The target is an RlpA-like protein double-psi beta-barrel domain-containing protein from Pentapetalae.

Target sequence: MKWSSVEAQTCNPSGKIRGKNAPPRQCNKENDSDCCVDGKLYPTYKCSPPVSSHTKATLTINSFEKGGDGGAPSECDNKYHPDNTHVVALSSGWFNNGGRCLNYITIYGNGKSVKAKVVDECDSTMGCDIDHDYQPPCPNNIVDASKAAWEALGVPESEWGGLDIYWSDA

Starting minibinder: SLLDLNLSEEELRALVDKGTWKLLQKRAHKIMQEVEDKNLNEEEFEKKMEEKKAYLRSLGQTEFEVAVFETMLRKRFREAMAAR

Computed backbone of the complex, before any changes:
């Protein structure tokens, strides 16, 4: 069976955002290296790479608890989620305007797998403003996972925060 | 009503907690993306807004928070129409 040309098509940026230095105390670099750099151009994306049975992504880490890194209730259900649950946020193209909300994905990494529920968007369409804590837009290929998902993959804590993985719809 | 106070977005932001504001403004942004992409008129905008208001209520947002959302969204739509 031949893959369609749509599935082979690269995902191009939808635009660019010029970074701004955060005003004092509006972007906390202590636990987050993601603050926008003044004058730097960040691509935005309305799409993500094509989904397959093993979609390549970068696994990042996020807390979905009240007071966590995201700072807001999860978009799918308007709730915070405990760090001990297997939950993820997906880049905007994979989030599909909520089309994957509350569905499960399987993450493959570190020789293991874990099933996690999609609860939020890693917004690749906006960033570098007060509403995004002056953080860059999310890249278009991110699975942003809870601590429990990292633990289930058996990744040593010293290595959390960035891992090449694959995922599939569950 | 909140609409009659003619508040700026900065003033509206101050009426709710930070997490709530981020959630509401993201949803307003998504609607405004559709308005711009499809060149929606006022009637089409009103329909989209009312559908989203009902959705927000189903998630447990208070009537006050829905009013903040509506006010923000209407201000953004007005600005977009003026820019056409």

All structures and binding effects here were computed rather than measured, and they may be mistaken.

## Mutant 1

The first substitutions were Lys26 to Asn and His29 to Thr, both in the binder's second helix. Lys26 had formed salt bridges with target Glu75 and Glu121, while His29 had rested against target Met126.

The mutant was a much poorer predicted binder, and the starting design was retained. No reliable binding arrangement emerged. Short, neutral asparagine probably could not replace lysine among these acidic residues, although the loss of histidine may also have mattered.

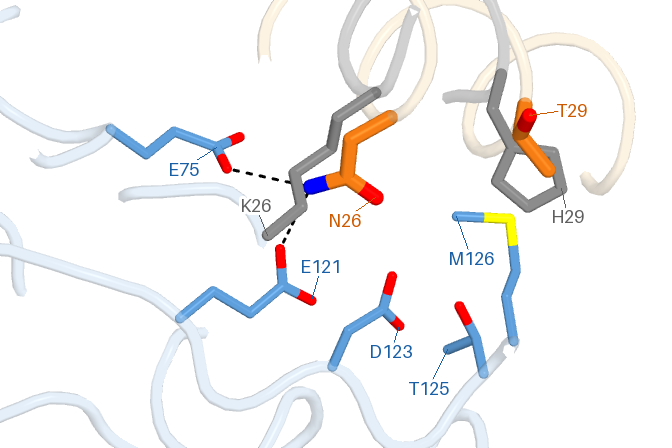
Lys26 to Asn and His29 to Thr near target Glu75, Glu121 and Met126, with old side chains gray, new ones orange and target residues blue. These views use one predicted model apiece and draw its polar contacts as dashes; only those that persist from model to model count as bonds in the text.

## Mutant 2

Gln25 to Val, in the second helix, was paired with Gln61 to His, in a binder loop. Gln25 had packed against target Asp131, and Gln61 had hydrogen-bonded to target Asn78.

This was a much better predicted binder and became the best design so far. Val25 still lay against Asp131, and His61 packed against Asn78 without the hydrogen bond. Binder Lys26 and Lys30 gained salt bridges to target Asp120 and Glu75, respectively. The helix may have settled more favorably, but neither substitution could be credited alone.

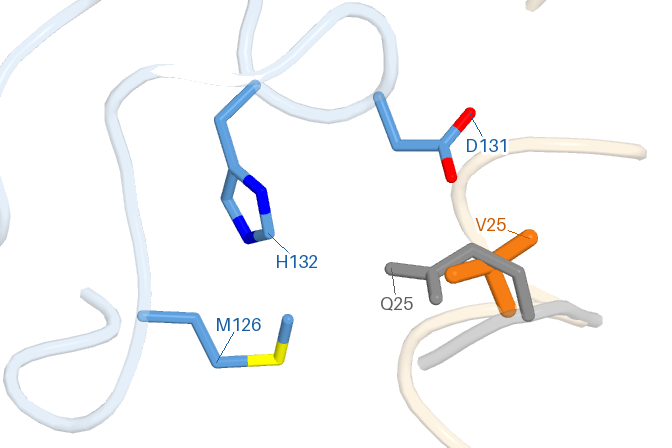
Gln25 to Val beside target Met126, Asp131 and His132.

## Mutant 3

Binder Gly19 and Gly60 were each changed to Ser. Gly19, in the second helix, had grazed target Gly71, Ala72, Pro73 and Tyr80; Gly60, in the loop, had grazed target Asn78.

A much poorer predicted binder resulted. Ser19 hydrogen-bonded to the Gly71 backbone and packed against Ala72, while Ser60 added little. Binder Lys30 traded target Glu75 for Asp123 and Thr125. The contacts did not explain the decline, though either site may have needed glycine's small size or flexibility.

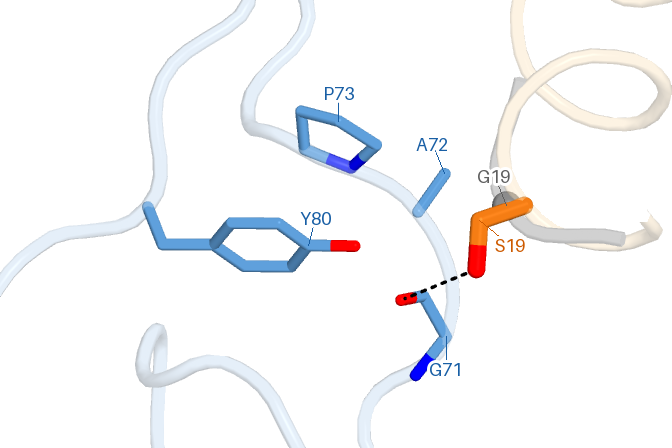
Gly19 to Ser beside target Gly71, Ala72, Pro73 and Tyr80.

## Mutant 4

Lys22 to Arg, in the second helix, accompanied Leu59 to Phe, in the third. Lys22 had bonded to the target's Gly70 backbone and paired with Asp133. Leu59 had touched target Asp77, and its backbone had hydrogen-bonded to Asn78.

The pair gave a much poorer predicted binder. Arg22 added hydrogen bonds to the target backbone at Ile130 and Asp131, but Phe59 lost the Asn78 bond, and binder Lys26 lost its bonds to target Glu75 and Glu121. The bulky ring may have shifted the binder.

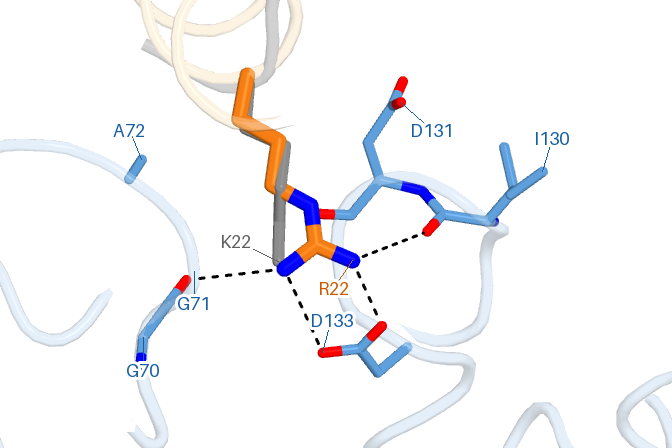
Lys22 to Arg among target Gly70, Ile130, Asp131 and Asp133.

## Mutant 5

Next came Arg27 to Asn and His29 to Val in the second helix. Arg27 had packed against target Glu75 and bonded to its backbone. His29 had hydrogen-bonded to target Thr125 and touched Met126.

This mutant was a much poorer predicted binder, and its placement on the target was uncertain. Asparagine may have been too short to reach Glu75, and valine's side chain cannot form hydrogen bonds.

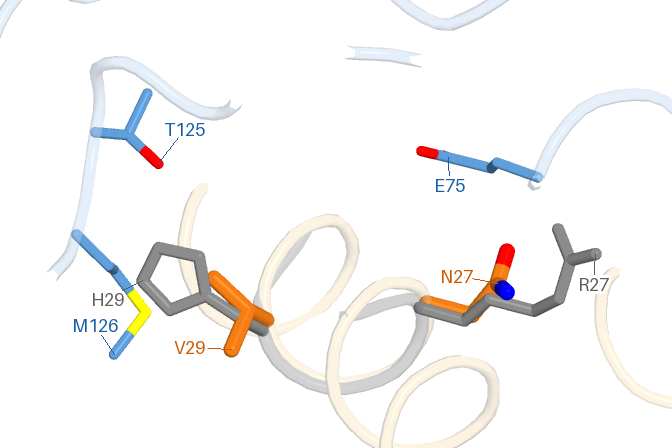
Arg27 to Asn and His29 to Val, overlaid on the earlier design's pose near target Glu75, Thr125 and Met126.

## Mutant 6

Binder Arg27, the partner of target Glu75, was changed to Tyr. The other substitution, Thr71 to Ser in the fourth helix, replaced a residue with no lasting target contact.

The result was an about equally good predicted binder, so mutant 2 remained the best design so far. Tyr27 preserved both the packing and the backbone hydrogen bond at Glu75, suggesting that reach and hydrogen bonding mattered more here than charge.

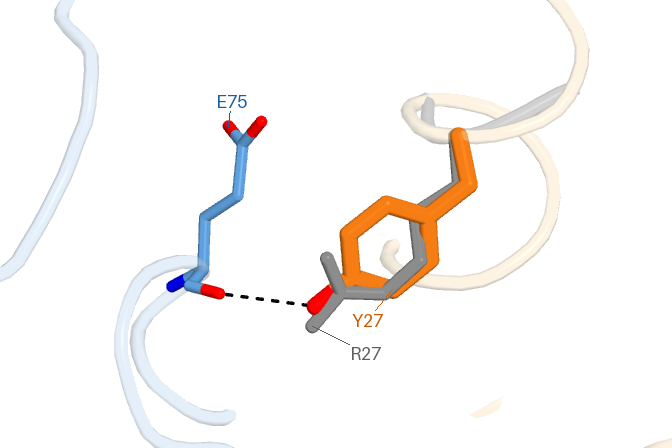
Arg27 to Tyr beside target Glu75.

## Mutant 7

Gly19 to Phe was combined with His61 to Asn. The glycine had skirted the target loop around Ala72, and the histidine had rested against target Asn78.

Together they made a much poorer predicted binder. Phe19 packed against target Gly71 and Ala72, and Asn61 hydrogen-bonded to Asn78. However, binder Lys22, Leu23 and Lys26 lost contacts with target Gly70, Asn78 and Asp120, respectively. The added side chain at position 19 may have displaced the helix.

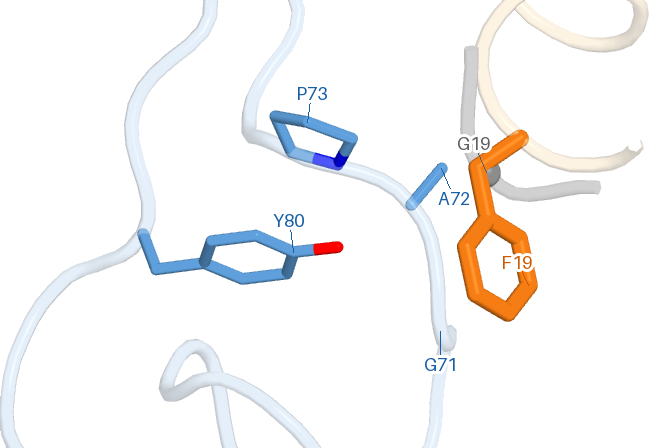
Gly19 to Phe beside target Gly71, Ala72, Pro73 and Tyr80.

## Mutant 8

Binder Leu23 and Leu59 were both changed to Phe. Leu23, in the second helix, had nestled against target Pro73, Glu75 and Asn78, while Leu59 had contacted target Asp77 and Asn78.

The double mutant was a much poorer predicted binder, with no dependable model of the complex. Both leucines adjoined the same target loop, which perhaps lacked room for rigid aromatic rings.

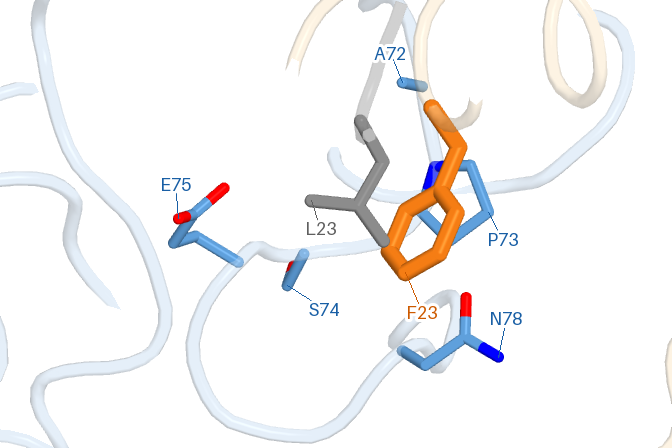
Leu23 to Phe near target Pro73, Glu75 and Asn78.

## Mutant 9

Leu23 to Ile was tested with His61 to Gln, which restored the starting residue. Both outgoing side chains had touched target Asn78, and Leu23 had also touched Pro73 and Glu75.

The mutant proved a much poorer predicted binder and could not be placed with confidence. Isoleucine branches closer to the backbone than leucine and may have fitted less well, or the reversion may have undone mutant 2's gain.

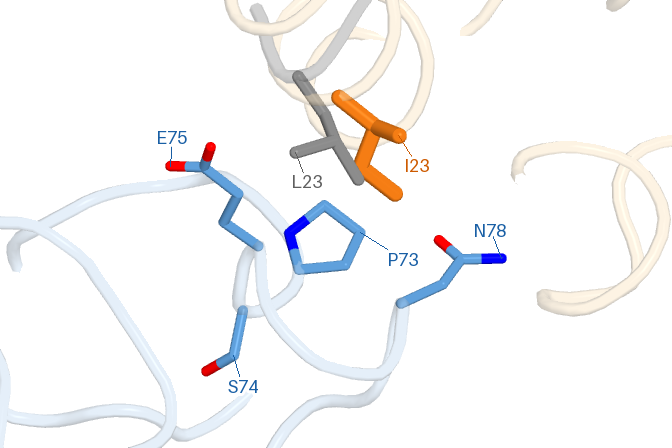
Leu23 to Ile, overlaid on the earlier design's pose near target Pro73, Glu75 and Asn78.

## Mutant 10

Lys22 to Arg returned, now with Leu59 to Met. The lysine had engaged target Gly70 and Asp133, and the leucine target Asp77 and Asn78.

This combination was a much poorer predicted binder. Arg22 again reached the target backbone at Ile130 and Asp131, and Met59 kept leucine's contacts. Binder Lys26 lost its hydrogen bond to target Glu121, but the contacts did not account for so large a decline.

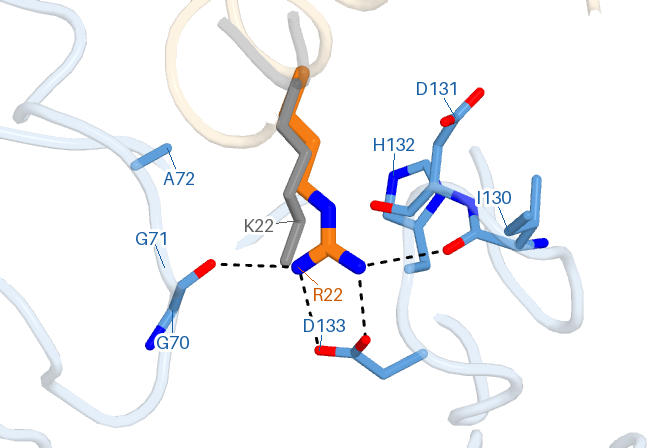
Lys22 to Arg among target Gly70, Ile130, Asp131 and Asp133.

## Mutant 11

Lys22 to Leu replaced the binder's link to target Gly70 and Asp133. Tyr55 to Arg, in the third helix, replaced a residue that had only brushed target Glu75 and Cys76.

These substitutions yielded a much poorer predicted binder. Leu22 packed against target Ala72 and Asp131 without lysine's salt bridge or hydrogen bond, and Arg55 remained peripheral. Losing positive charge beside Asp133 was a likely contributor.

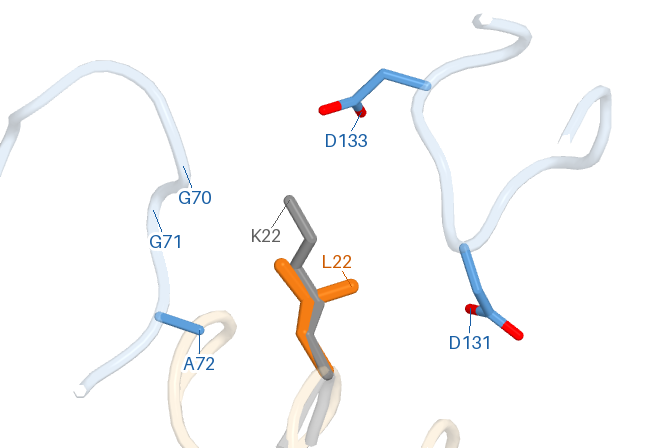
Lys22 to Leu near target Ala72, Asp131 and Asp133.

## Mutant 12

Lys22 to Gln and Leu23 to Pro altered adjacent binder residues, the first previously paired with target Asp133 and the second packed against target Pro73, Glu75 and Asn78.

The mutant was a much poorer predicted binder, lacking a trustworthy bound structure. Glutamine cannot form a salt bridge, and proline, which has no backbone amide hydrogen, probably disturbed the helix.

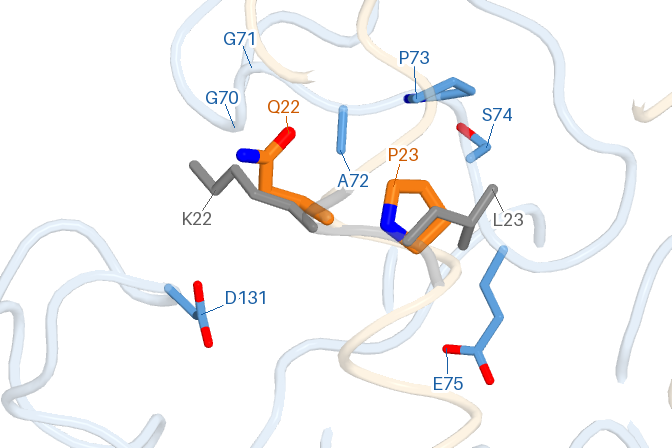
Lys22 to Gln and Leu23 to Pro, overlaid on the earlier design's pose near target Gly70, Pro73 and Glu75.

## Mutant 13

His61 to Phe was paired with Ala67 to Gly. His61 had lain against target Asn78, whereas Ala67, in the fourth helix, had made no consistent target contact.

Out of this came a much poorer predicted binder whose position on the target was unresolved. Phenylalanine may have suited the polar Asn78 less well, or glycine may have loosened the binder's helix.

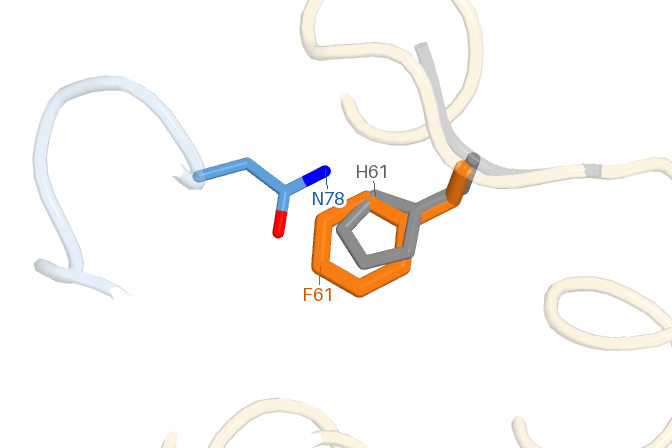
His61 to Phe, overlaid on the earlier design's pose beside target Asn78.

## Mutant 14

Leu23 to Ile was combined with Leu59 to Pro. Both binder leucines had contacted the target stretch from Pro73 to Asn78, with Leu59 bonding through its backbone.

This too was a much poorer predicted binder, with no convincing docked arrangement. Proline may have distorted the third helix where it met Asn78, although isoleucine could have shared the blame.

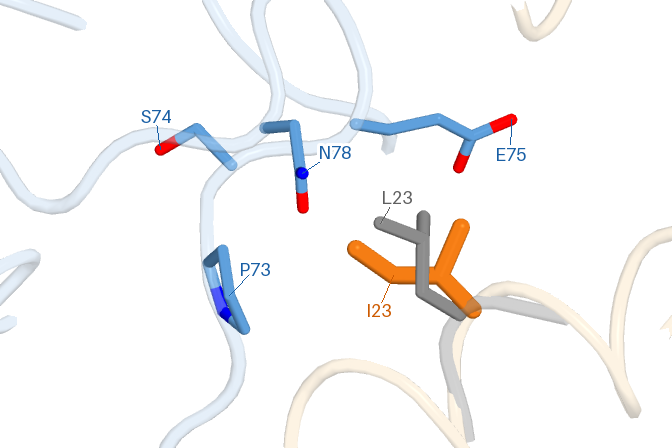
Leu23 to Ile near target Pro73, Glu75 and Asn78.

## Mutant 15

Lys22 to Arg was paired with Gln33 to Met, farther along the second helix. Lys22 had bonded to target Gly70 and Asp133, while Gln33 had made only glancing contact with target Lys46 and Thr125.

The mutant was a better predicted binder and replaced mutant 2 as the best design so far. Arg22 kept the Asp133 salt bridge and exchanged Gly70 for backbone bonds to target Ile130 and Asp131. Met33 packed against Thr125, plausibly helped by its flexible, nonpolar side chain. Arg22 had also appeared in mutants 4 and 10, so its partner substitution seemed to matter, but its own contribution remained unknown.

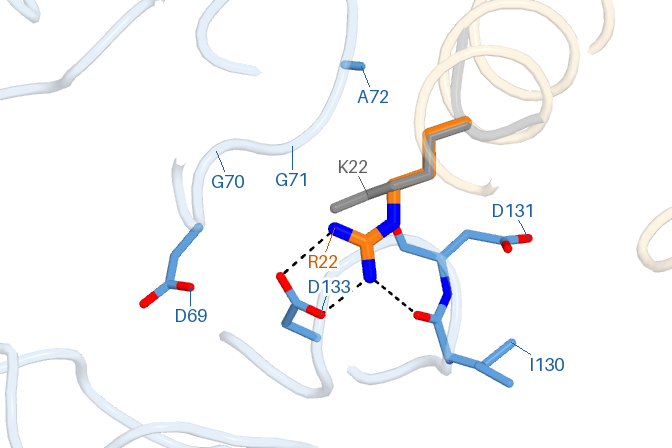
Lys22 to Arg near target Gly70, Ile130, Asp131 and Asp133.

## Mutant 16

Met33 to Arg and Tyr55 to Trp followed. Met33 had packed against target Thr125, and Tyr55 had scarcely reached target Cys76.

They produced a much poorer predicted binder. Arg33 still touched Thr125 but brought a positive charge close to target Lys46, while Trp55 only brushed target Glu75. Binder Arg22 and His29 lost hydrogen bonds to target Ile130 and Thr125, respectively. Charge repulsion was a plausible cause.

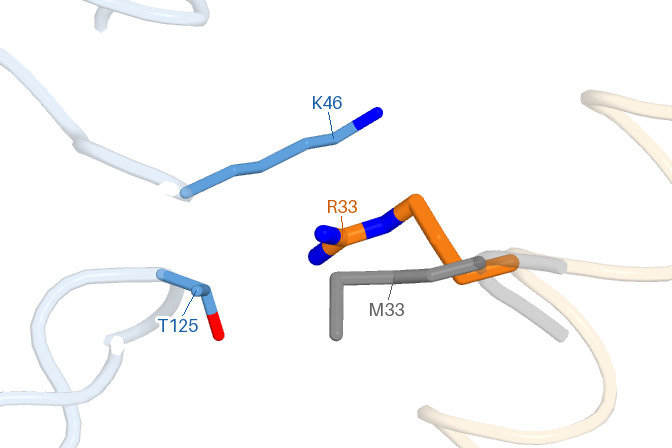
Met33 to Arg beside target Lys46 and Thr125.

## Mutant 17

Gly19 to Val was made with Lys26 to Arg. Gly19 had bordered the target loop around Ala72. Lys26 had formed salt bridges with target Glu75 and Asp120 and bonded to the Glu121 backbone.

The outcome was a much poorer predicted binder with no well-defined binding mode. Valine may have crowded the loop, or arginine's broader tip may have fitted the acidic site badly.

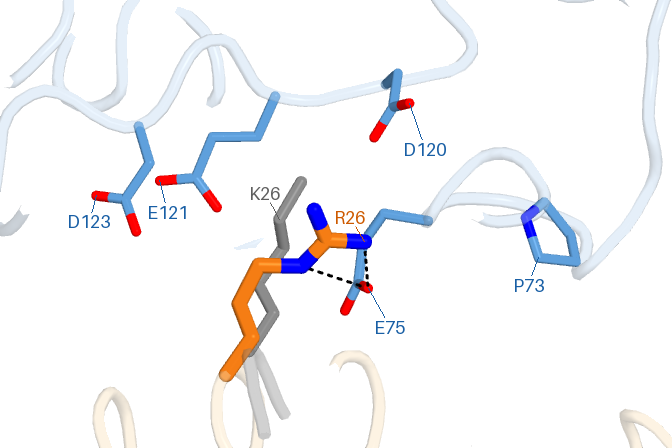
Lys26 to Arg among target Glu75, Asp120, Glu121 and Asp123.

## Mutant 18

Arg22 to Asn accompanied Lys26 to Arg. Arg22 had engaged target Ile130, Asp131 and Asp133, and Lys26 target Glu75, Asp120 and Glu121.

This mutant was a much poorer predicted binder. Arg26 kept lysine's polar bonds, though not its packing against Glu75, whereas Asn22 hardly reached the target. The lost length and charge at position 22 offered the likelier explanation.

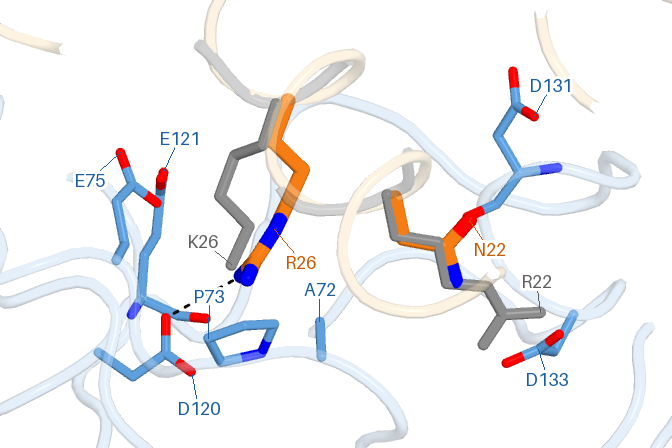
Arg22 to Asn and Lys26 to Arg near target Glu75, Asp120, Asp131 and Asp133.

## The final design

Mutant 15 was the best overall and a much better predicted binder than the starting design, with a confidently modelled interface. It carried Lys22 to Arg, Gln25 to Val, Gln33 to Met and Gln61 to His.

Final sequence: SLLDLNLSEEELRALVDKGTWRLLVKRAHKIMMEVEDKNLNEEEFEKKMEEKKAYLRSLGHTEFEVAVFETMLRKRFREAMAAR

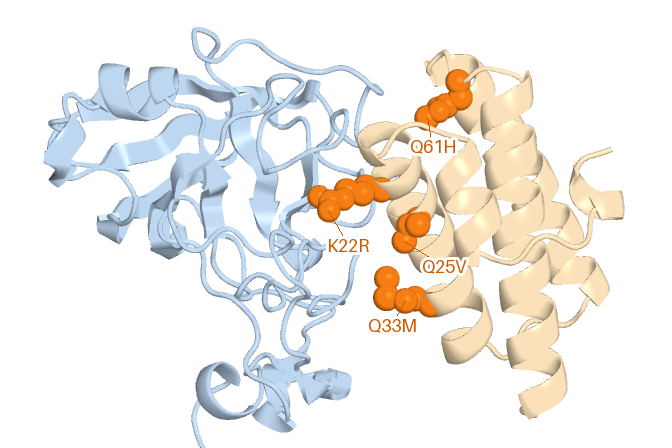
The final complex, with the target pale blue, the binder pale orange and side chains differing from the start shown as orange spheres.

The predictions favored a binder whose second helix presented long, positive side chains to the target's acidic residues: Arg22 to Asp133, Lys26 to Glu75 and Asp120, and Lys30 to Glu121. Binder Arg13, Lys18 and Asp37 added salt bridges and Trp21 a hydrogen bond, although none was varied. Position 27 accepted arginine or tyrosine, both able to reach the target's Glu75 backbone.

Close packing came from binder Leu23, Leu59 and His61 around target Asn78, Val25 against target Asp131, and His29 and Met33 near target Thr125. Because substitutions came in pairs, individual preferences remained inferences. With that caution, the predictions favored keeping glycine at position 19 and leucine at 23 and 59, and avoiding neutral residues at 22 and 26, proline in the contacting helices, and positive charge at 33 beside target Lys46.